The site on this bacterial PTS EIIA type-2 domain-containing protein poses a problem of mixed chemistry. Aliphatic side chains lie among arginines and lysines, so a binder has to cover a greasy surface while accommodating the charges around it. The binder here is an 81-residue helical miniprotein. Every structure and outcome below is a model's prediction, and none comes from an experiment.

Target sequence: MFLSDYIAEDTIALELRGEDKKSIIEKMAQILTDAKKINNKDVFIEGIQKREEIESTAIGNGIAIPHTRGDFCDRIAVCLGRINKGVNFNALDGKPVYIIFMIAAPTTAQKEYLQLIAKVARFLRAENNRKRILMAGNKEEIIQVIKDFDAKFPGRESVKTKDGRVIHKEM

Starting binder: MKERLKKLVEQLENEEKKKELKEFVRLAIEYAKADDDDPDDEEEELIEQIIDAFDEFLDNIDDKYVDEFDILIINLFLIDN

Predicted complex (target, then binder):
Amino acid sequence: MFLSDYIAEDTIALELRGEDKKSIIEKMAQILTDAKKINNKDVFIEGIQKREEIESTAIGNGIAIPHTRGDFCDRIAVCLGRINKGVNFNALDGKPVYIIFMIAAPTTAQKEYLQLIAKVARFLRAENNRKRILMAGNKEEIIQVIKDFDAKFPGRESVKTKDGRVIHKEM
Amino acid sequence: MKERLKKLVEQLENEEKKKELKEFVRLAIEYAKADDDDPDDEEEELIEQIIDAFDEFLDNIDDKYVDEFDILIINLFLIDN
């Protein structure tokens, strides 16, 4: 599984602006709608809000991973938002959030959904990855941070070639 | 964290899934000590063991546990213990 397979320029917001958590969620859901990744924005937003009310996905380090499953998509979709000034996202450490990975998934994508959540969490755990996202001057630089991570951690059955291509190892 | 993990283990009905979860959690605790930015050879092996144990646990996971596990995964991989 490559994180870069879920991220494209049309699902990245380099300068996401919003006054509160609700407005940020709405704007990120709109980005996914405009990219044709989800087909019922209001149901997706409600699902995100309900999941966030159970337990905040903003657990520290200025990041959040809001996520939900439902009938608004046929494939997993990700929106990456950077909020340069930060937003109150009800983080457990009481600090602003600057980087959000929002995940939309179909209810049928059980293993893939949890694998992606884990990969996003591992990616964001690394301080260097967070710093490079925050310092990026354009969307291509953000995509490159993600590709560098995928190349370093290609997964169990994947092999990185010397030219940076990743191929699956035959079993 | 430990208390939530105990509750999730008790909720699993399949003894094989209980063993797989315990192994994943054991490795994830060791992973919290690894440097993701510049891992040495032993840390790389540990990361691969955690990924393998996680993928094994996720095989044929019952849907009723998916939304219980999602936040646990975030906590296990993001929190410095």

At the start, binder helices 3 and 4 lay hydrophobic side chains over the target's I59, L114, I117 and A118, while binder aspartates pair with its R51, R69, K111, R125 and R156. Each design makes replacements in the template, the best binder so far, and is compared with it.

D55F and V66L, placed in the starting template, shift predicted binding unfavorably. On binder helix 3, F55 trades a hydrogen bond to target Q115 for contact with L114 and Q115, and the binder's neighboring F54 loses its hold on target L114 and A118. On helix 4, L66 keeps target Q110 and L114 but leaves R69 and Y113. The added bulk may disturb existing packing.

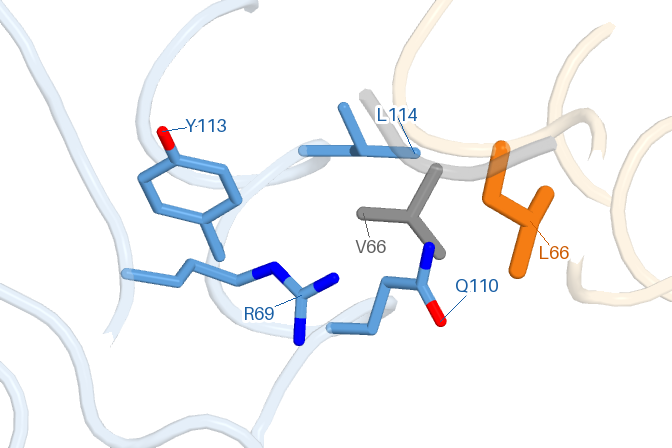
Binder V66L beside target R69, Q110, Y113 and L114, with the old side chain gray, the new one orange and target residues blue. Here and below, any dashes link polar atoms that lie close in one sampled model; the description keeps to bonds found in a majority of the models.

As a variant of the template, Y31W with V66D is predicted to be a weaker binder. W31, on helix 2, adds target R122 to its contact with R125. D66 forms a salt bridge with target R69 and a hydrogen bond to Q110, but abandons Y113 and L114, while binder D67 loses its own bridge to R69. The new charge appears to take over existing polar partners at the cost of nonpolar contact.

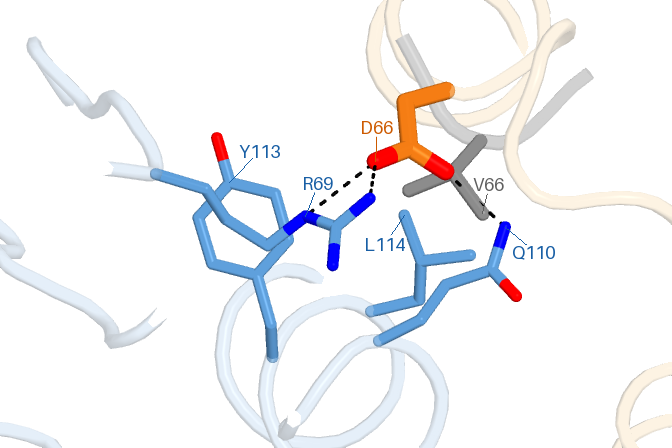
Binder V66D with target R69, Q110, Y113 and L114.

D55W with V66L pushes computed binding far downward. The binder has no reliable placement on the target, so its contacts cannot be read. This differs from the first design only in having tryptophan rather than phenylalanine at 55, which suggests the larger ring is even harder to accommodate.

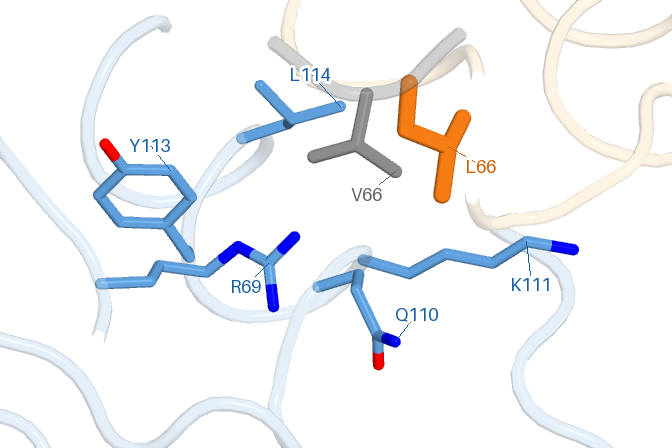
Binder V66L with target R69, Q110, K111, Y113 and L114.

With I61Q and I74V, the modelled association seems to deteriorate. Binder loop residue 61 goes from grazing target Q110 and L114 to having no lasting partner. On helix 4, I74 rests against target T57, I59, I65 and I117, whereas valine only skims this patch. Being one carbon shorter, it probably leaves the space underfilled.

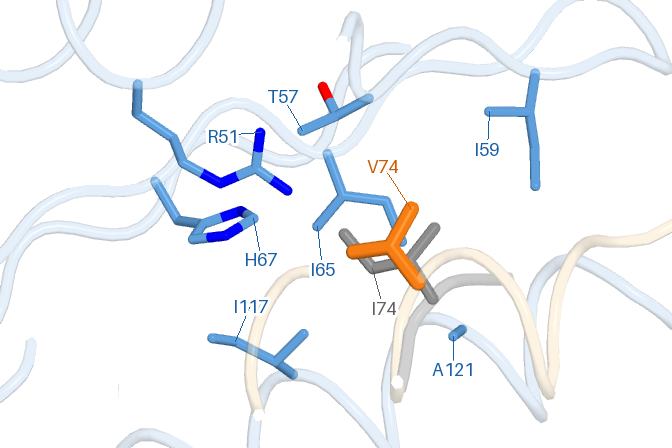
Binder I74V with target T57, I59, I65, I117 and nearby residues.

For A34W, D52Q and I73Y together, the predicted verdict is unfavorable. Binder loop residue 34 only brushes target R125 either way. Q52, on helix 3, gives up the salt bridge to target R156, and Y73, on helix 4, keeps target A118 but loses L114 and I117. Either the lost ion pair or the poorer hydrophobic fit could be responsible.

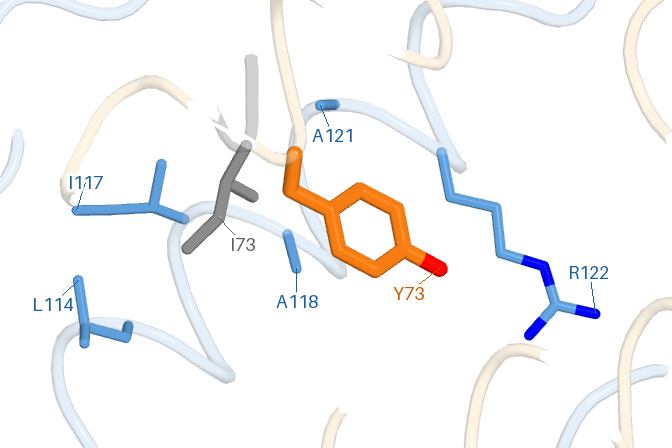
Binder I73Y with target L114, I117, A118, A121 and R122.

The variant carrying E44Y and I51D, both on helix 3, behaves as an improved binder in the model. Where glutamate has no steady partner, Y44 lies against target K152 and F153. D51 turns a nonpolar contact with target R122 into a salt bridge. Both changes plausibly suit their surroundings, a ring beside a ring and an acid beside a base, and both enter the template.

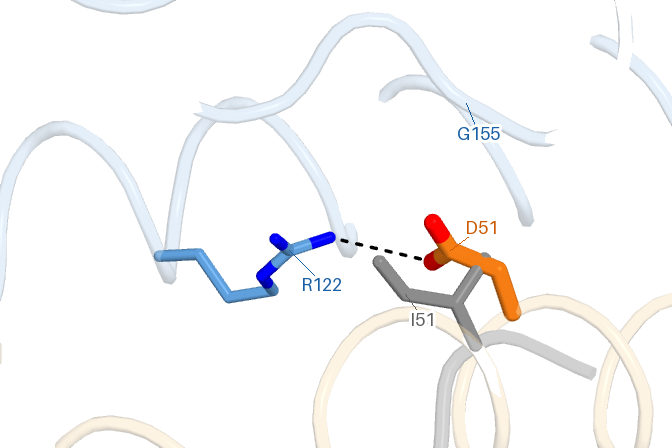
Binder I51D with target R122 and G155.

Placing Y31F and D59I in this template shifts predicted binding unfavorably. F31 sits more firmly against target R125 than the tyrosine does. In the loop after helix 3, however, isoleucine finds no partner where D59 pairs with target K111, and binder D55 loses its bridge to that lysine too. Leaving K111 without these acids is the likelier cost.

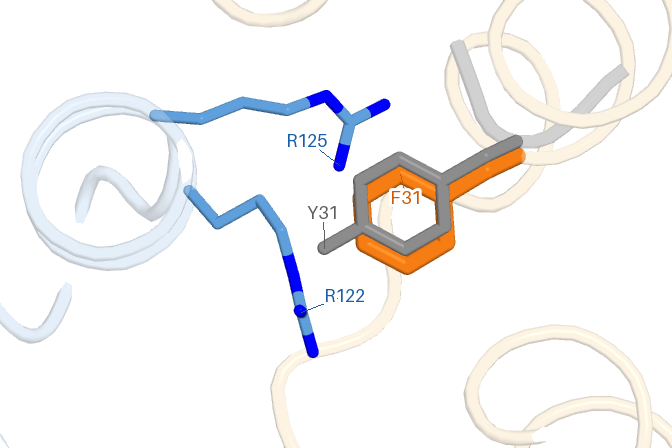
Binder Y31F with target R122 and R125.

The design with A34V, V66T and I74L is predicted to be a stronger binder than the template. V34 gains a backbone hydrogen bond with target R125. T66 keeps valine's contacts with target R69, Q110, Y113 and L114, and adds hydrogen bonds to R69 and Q110, as suits a side chain of similar shape bearing a hydroxyl. L74 stays against target T57 and I117 but leaves I65. Threonine offers the clearest rationale, though it is not tested alone. All three are carried forward.

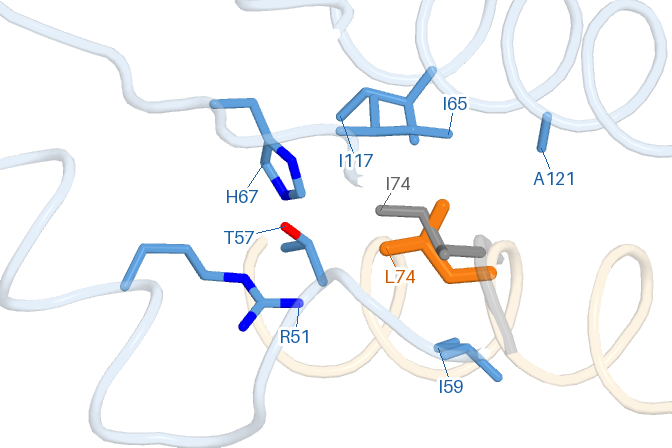
Binder I74L with target T57, I59, I65, I117 and nearby residues.

Together, F54Y, I61T and D62L drive expected binding sharply downward. On helix 3, Y54 hydrogen-bonds to the backbone of target L114 but loses Q115. In the following loop, T61 lets go of target Q110, while L62 gains contact with Q110 and K111. Binder D55 and D63 lose their salt bridges to target K111 and R69. A hydroxyl on a hydrophobic surface or a disturbed loop could contribute, but the contacts do not fully explain so large a drop.

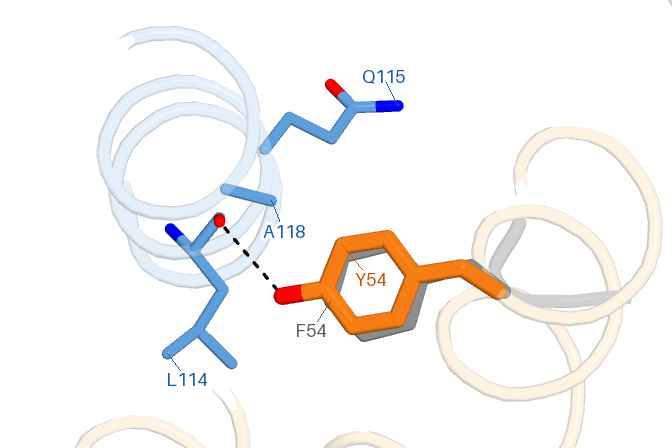
Binder F54Y with target L114, Q115 and A118.

With D70M and L78M, both on helix 4, the computed association appears to weaken. M70 reaches target Y113, L114 and I117, but sacrifices the aspartate's salt bridge to R51 and hydrogen bond to H67. M78 gains target I65 and loses R125. The extra hydrophobic contact apparently fails to repay the lost polar bonds.

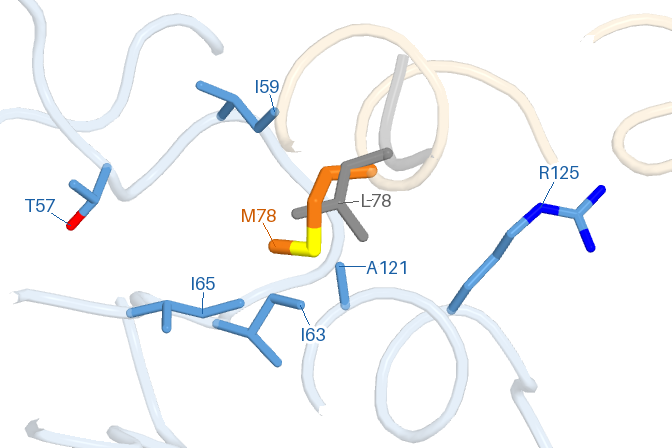
Binder L78M with target I59, I63, I65, A121, R125 and T57.

Looking at E48D and D52Y on helix 3, the predicted verdict is neutral. The shorter D48 keeps the salt bridge to target R156 and no longer sits close to the like charge of E170. Y52 exchanges its own bridge to R156 for contact with target V166 and H168. Gains and losses may cancel, and the template is unchanged.

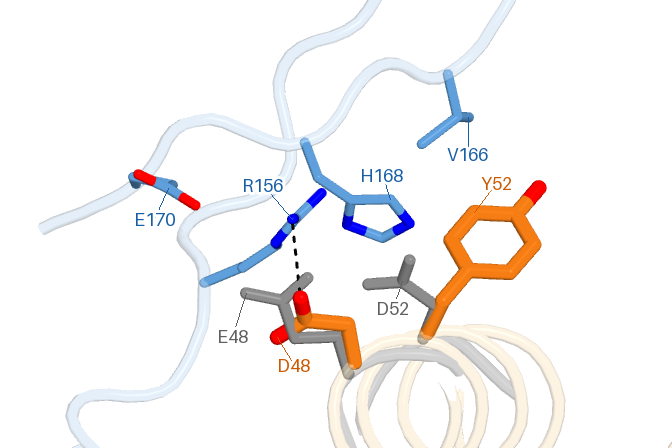
Binder E48D and D52Y with target R156, V166, H168 and E170.

In the model, the variant with F69Y and D70S behaves as a better binder. Y69, on helix 4, touches target L114 just as phenylalanine does. S70 gives up the salt bridge to target R51 but hydrogen-bonds to both R51 and H67, and binder D67 and I71 gain contact with target I54. Set beside the methionine design, this suggests that position 70 needs hydrogen bonding more than charge. Both replacements join the template.

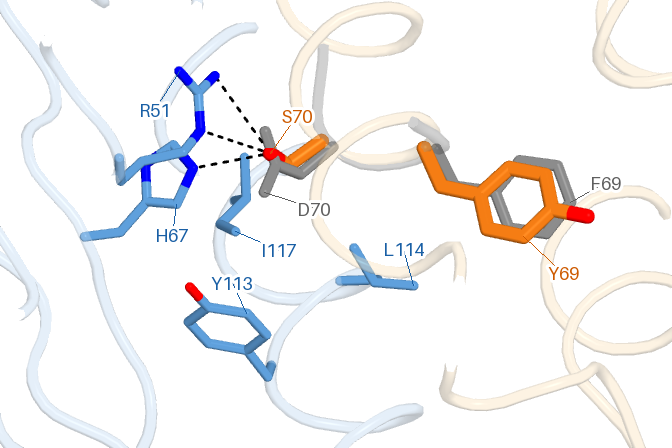
Binder D70S and F69Y with target R51, H67, Y113, L114 and I117.

V34S and P39V, placed in the loop before helix 3, leave predicted binding about where it was. S34 loses the backbone hydrogen bond with target R125, and V39 touches target F153 as proline does. That bond therefore looks dispensable, at least in this pairing. Neither replacement is kept.

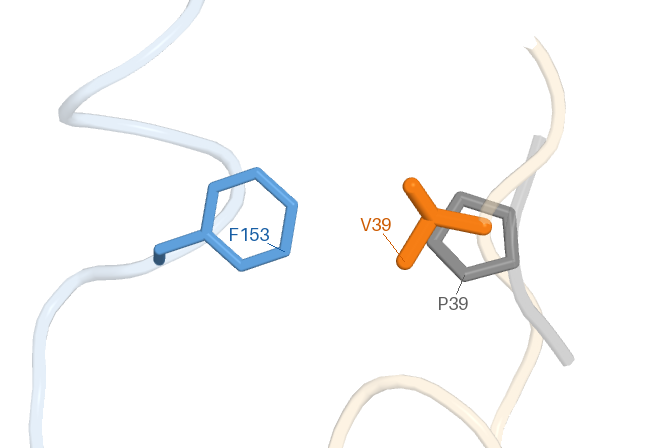
Binder P39V with target F153.

Relative to the template, K33E with L74Y is expected to be a weaker binder. E33, on helix 2, makes only glancing contact with target R125, where lysine has no steady contact. Y74 hydrogen-bonds to the backbone of target T57 and I65 and gains I59, but leaves I117. Binder N75 and F77 also lose their contacts with target E55 and A121, so the large ring may be nudging helix 4 out of place.

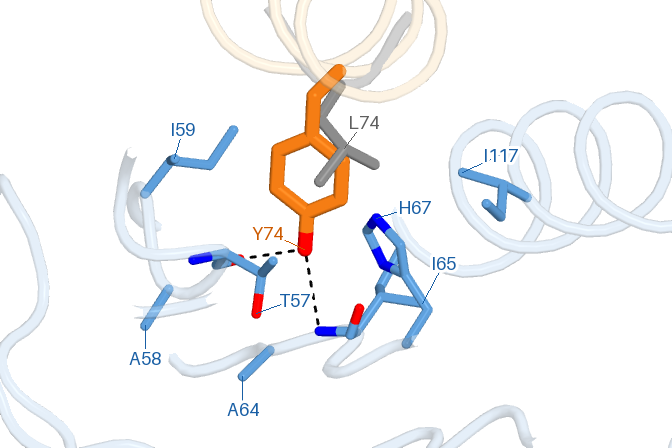
Binder L74Y with target T57, I59, I65, I117 and nearby residues.

I61M with D67Y pushes modelled binding downward. M61 adds target L114 to its contact with Q110, and Y67, on helix 4, meets target R51 and I54 just as the aspartate does. No contact is lost, so the contacts leave this result unexplained, although removing a negative charge near R51 might matter.

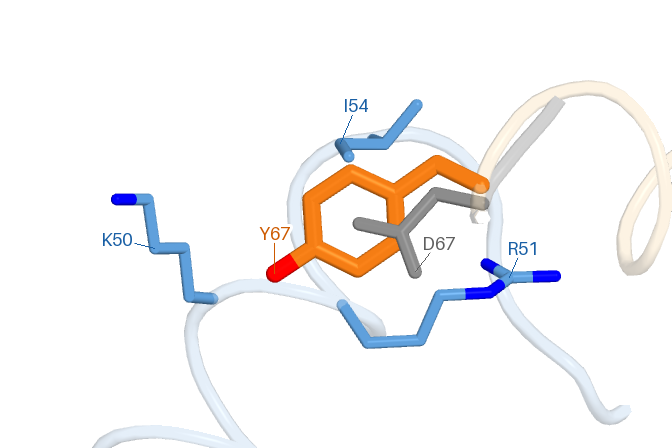
Binder D67Y with target K50, R51 and I54.

With P39L and F77Y, the predicted association seems to improve. L39 retains proline's contact with target F153. Y77, on helix 4, keeps the ring against target A118, A121 and R122 and adds a backbone hydrogen bond with R125. The binder's loop residues D36 and D37 also gain contacts along target R125 to E127. Extra anchoring in this region may explain the gain, and both replacements are adopted.

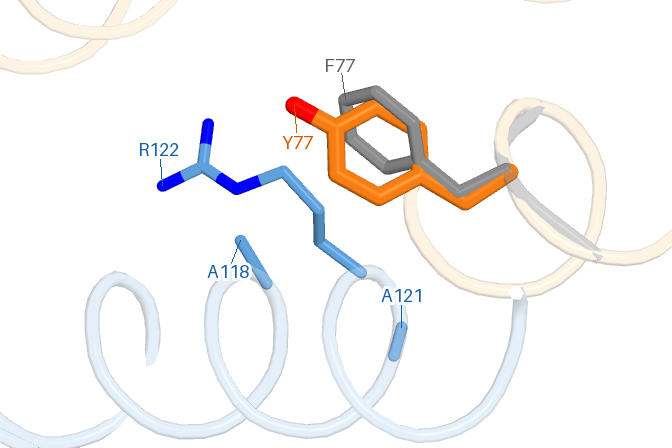
Binder F77Y with target A118, A121 and R122.

For R4W and D36A, the computed verdict is unfavorable. On helix 1, tryptophan hardly reaches target E55, with which R4 forms a salt bridge, although binder K2 steps in to pair with it. A36 stays against target R125 and A126 but cannot form the salt bridge to R125, and binder Y31 loses its backbone hydrogen bond with that arginine. Either replacement could be the cause.

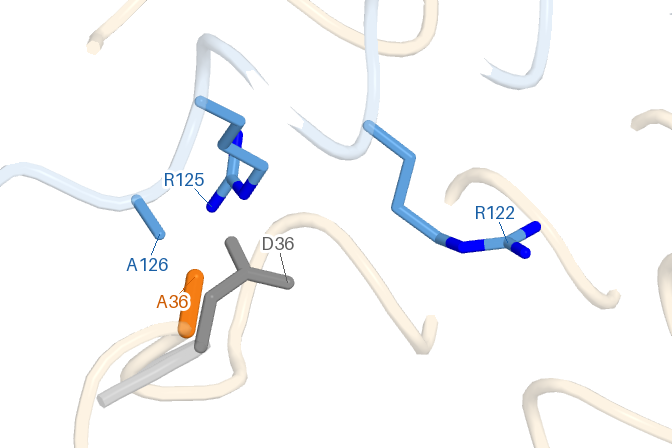
Binder D36A with target R122, R125 and A126.

The variant with D36A and D62P is predicted to behave much like the template, which stays in place. A36 again loses the salt bridge to target R125, and P62 preserves the loop's backbone hydrogen bond with target Q110. Since alanine at 36 is tolerated here, R4W is the more likely liability in the previous design, unless proline is compensating.

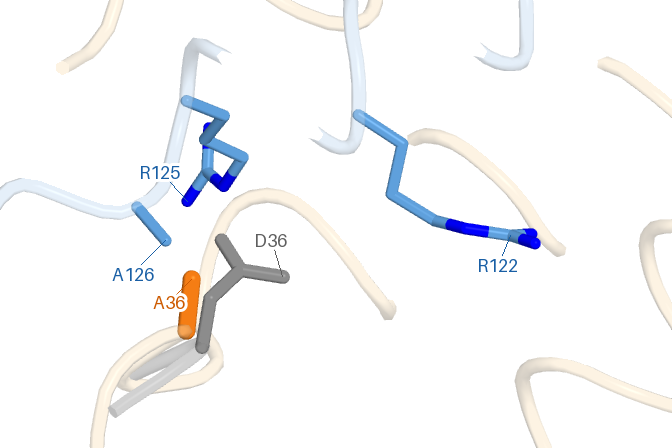
Binder D36A with target R122, R125 and A126.

The best design overall carries A34V, P39L, E44Y, I51D, V66T, F69Y, D70S, I74L and F77Y. It is predicted to bind far better than the starting sequence, with a confidently modelled interface.

Final binder: MKERLKKLVEQLENEEKKKELKEFVRLAIEYAKVDDDDLDDEEYELIEQIDDAFDEFLDNIDDKYTDEYSILILNLYLIDN

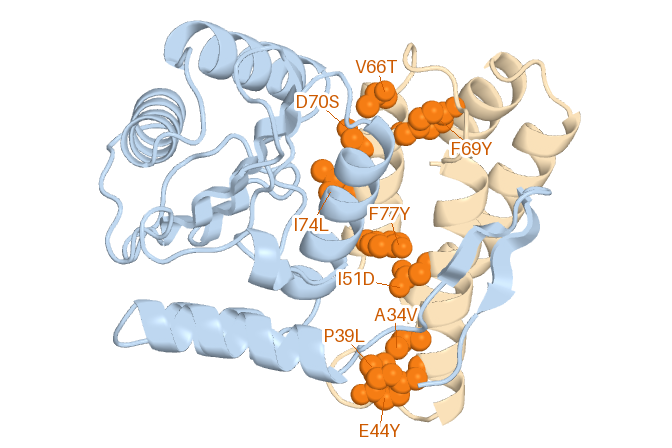
The final complex, with the target pale blue, the binder pale orange and side chains that differ from the start as orange spheres.

The predictions favor a well-fitted hydrophobic center, though the replacements come in groups and individual roles remain inferences. Binder F54, L58 and I73 cover the target helix around L114 and A118, while L74 and L78 meet the patch around target I59, I117 and A121. Position 74 appears to want a medium aliphatic side chain, with valine too small and tyrosine too large. Aromatic rings suit binder 44, beside target F153, and binder 77, over target A121 and R122.

Around this center, the models favor small hydroxyl side chains at binder 66 and 70, facing the target's R69 and Q110 and its R51 and H67, respectively. They favor acids at binder 51 for target R122 and at 55 and 59 for target K111, an acid within reach of target R156, and arginine at binder 4 for target E55. Binder loop positions 34, 36 and 39 look more forgiving. The changes to avoid are large rings at binder 55, tyrosine at 54 or 73, and nonpolar side chains at 59 or 70, where they remove bonds to the target's basic rim.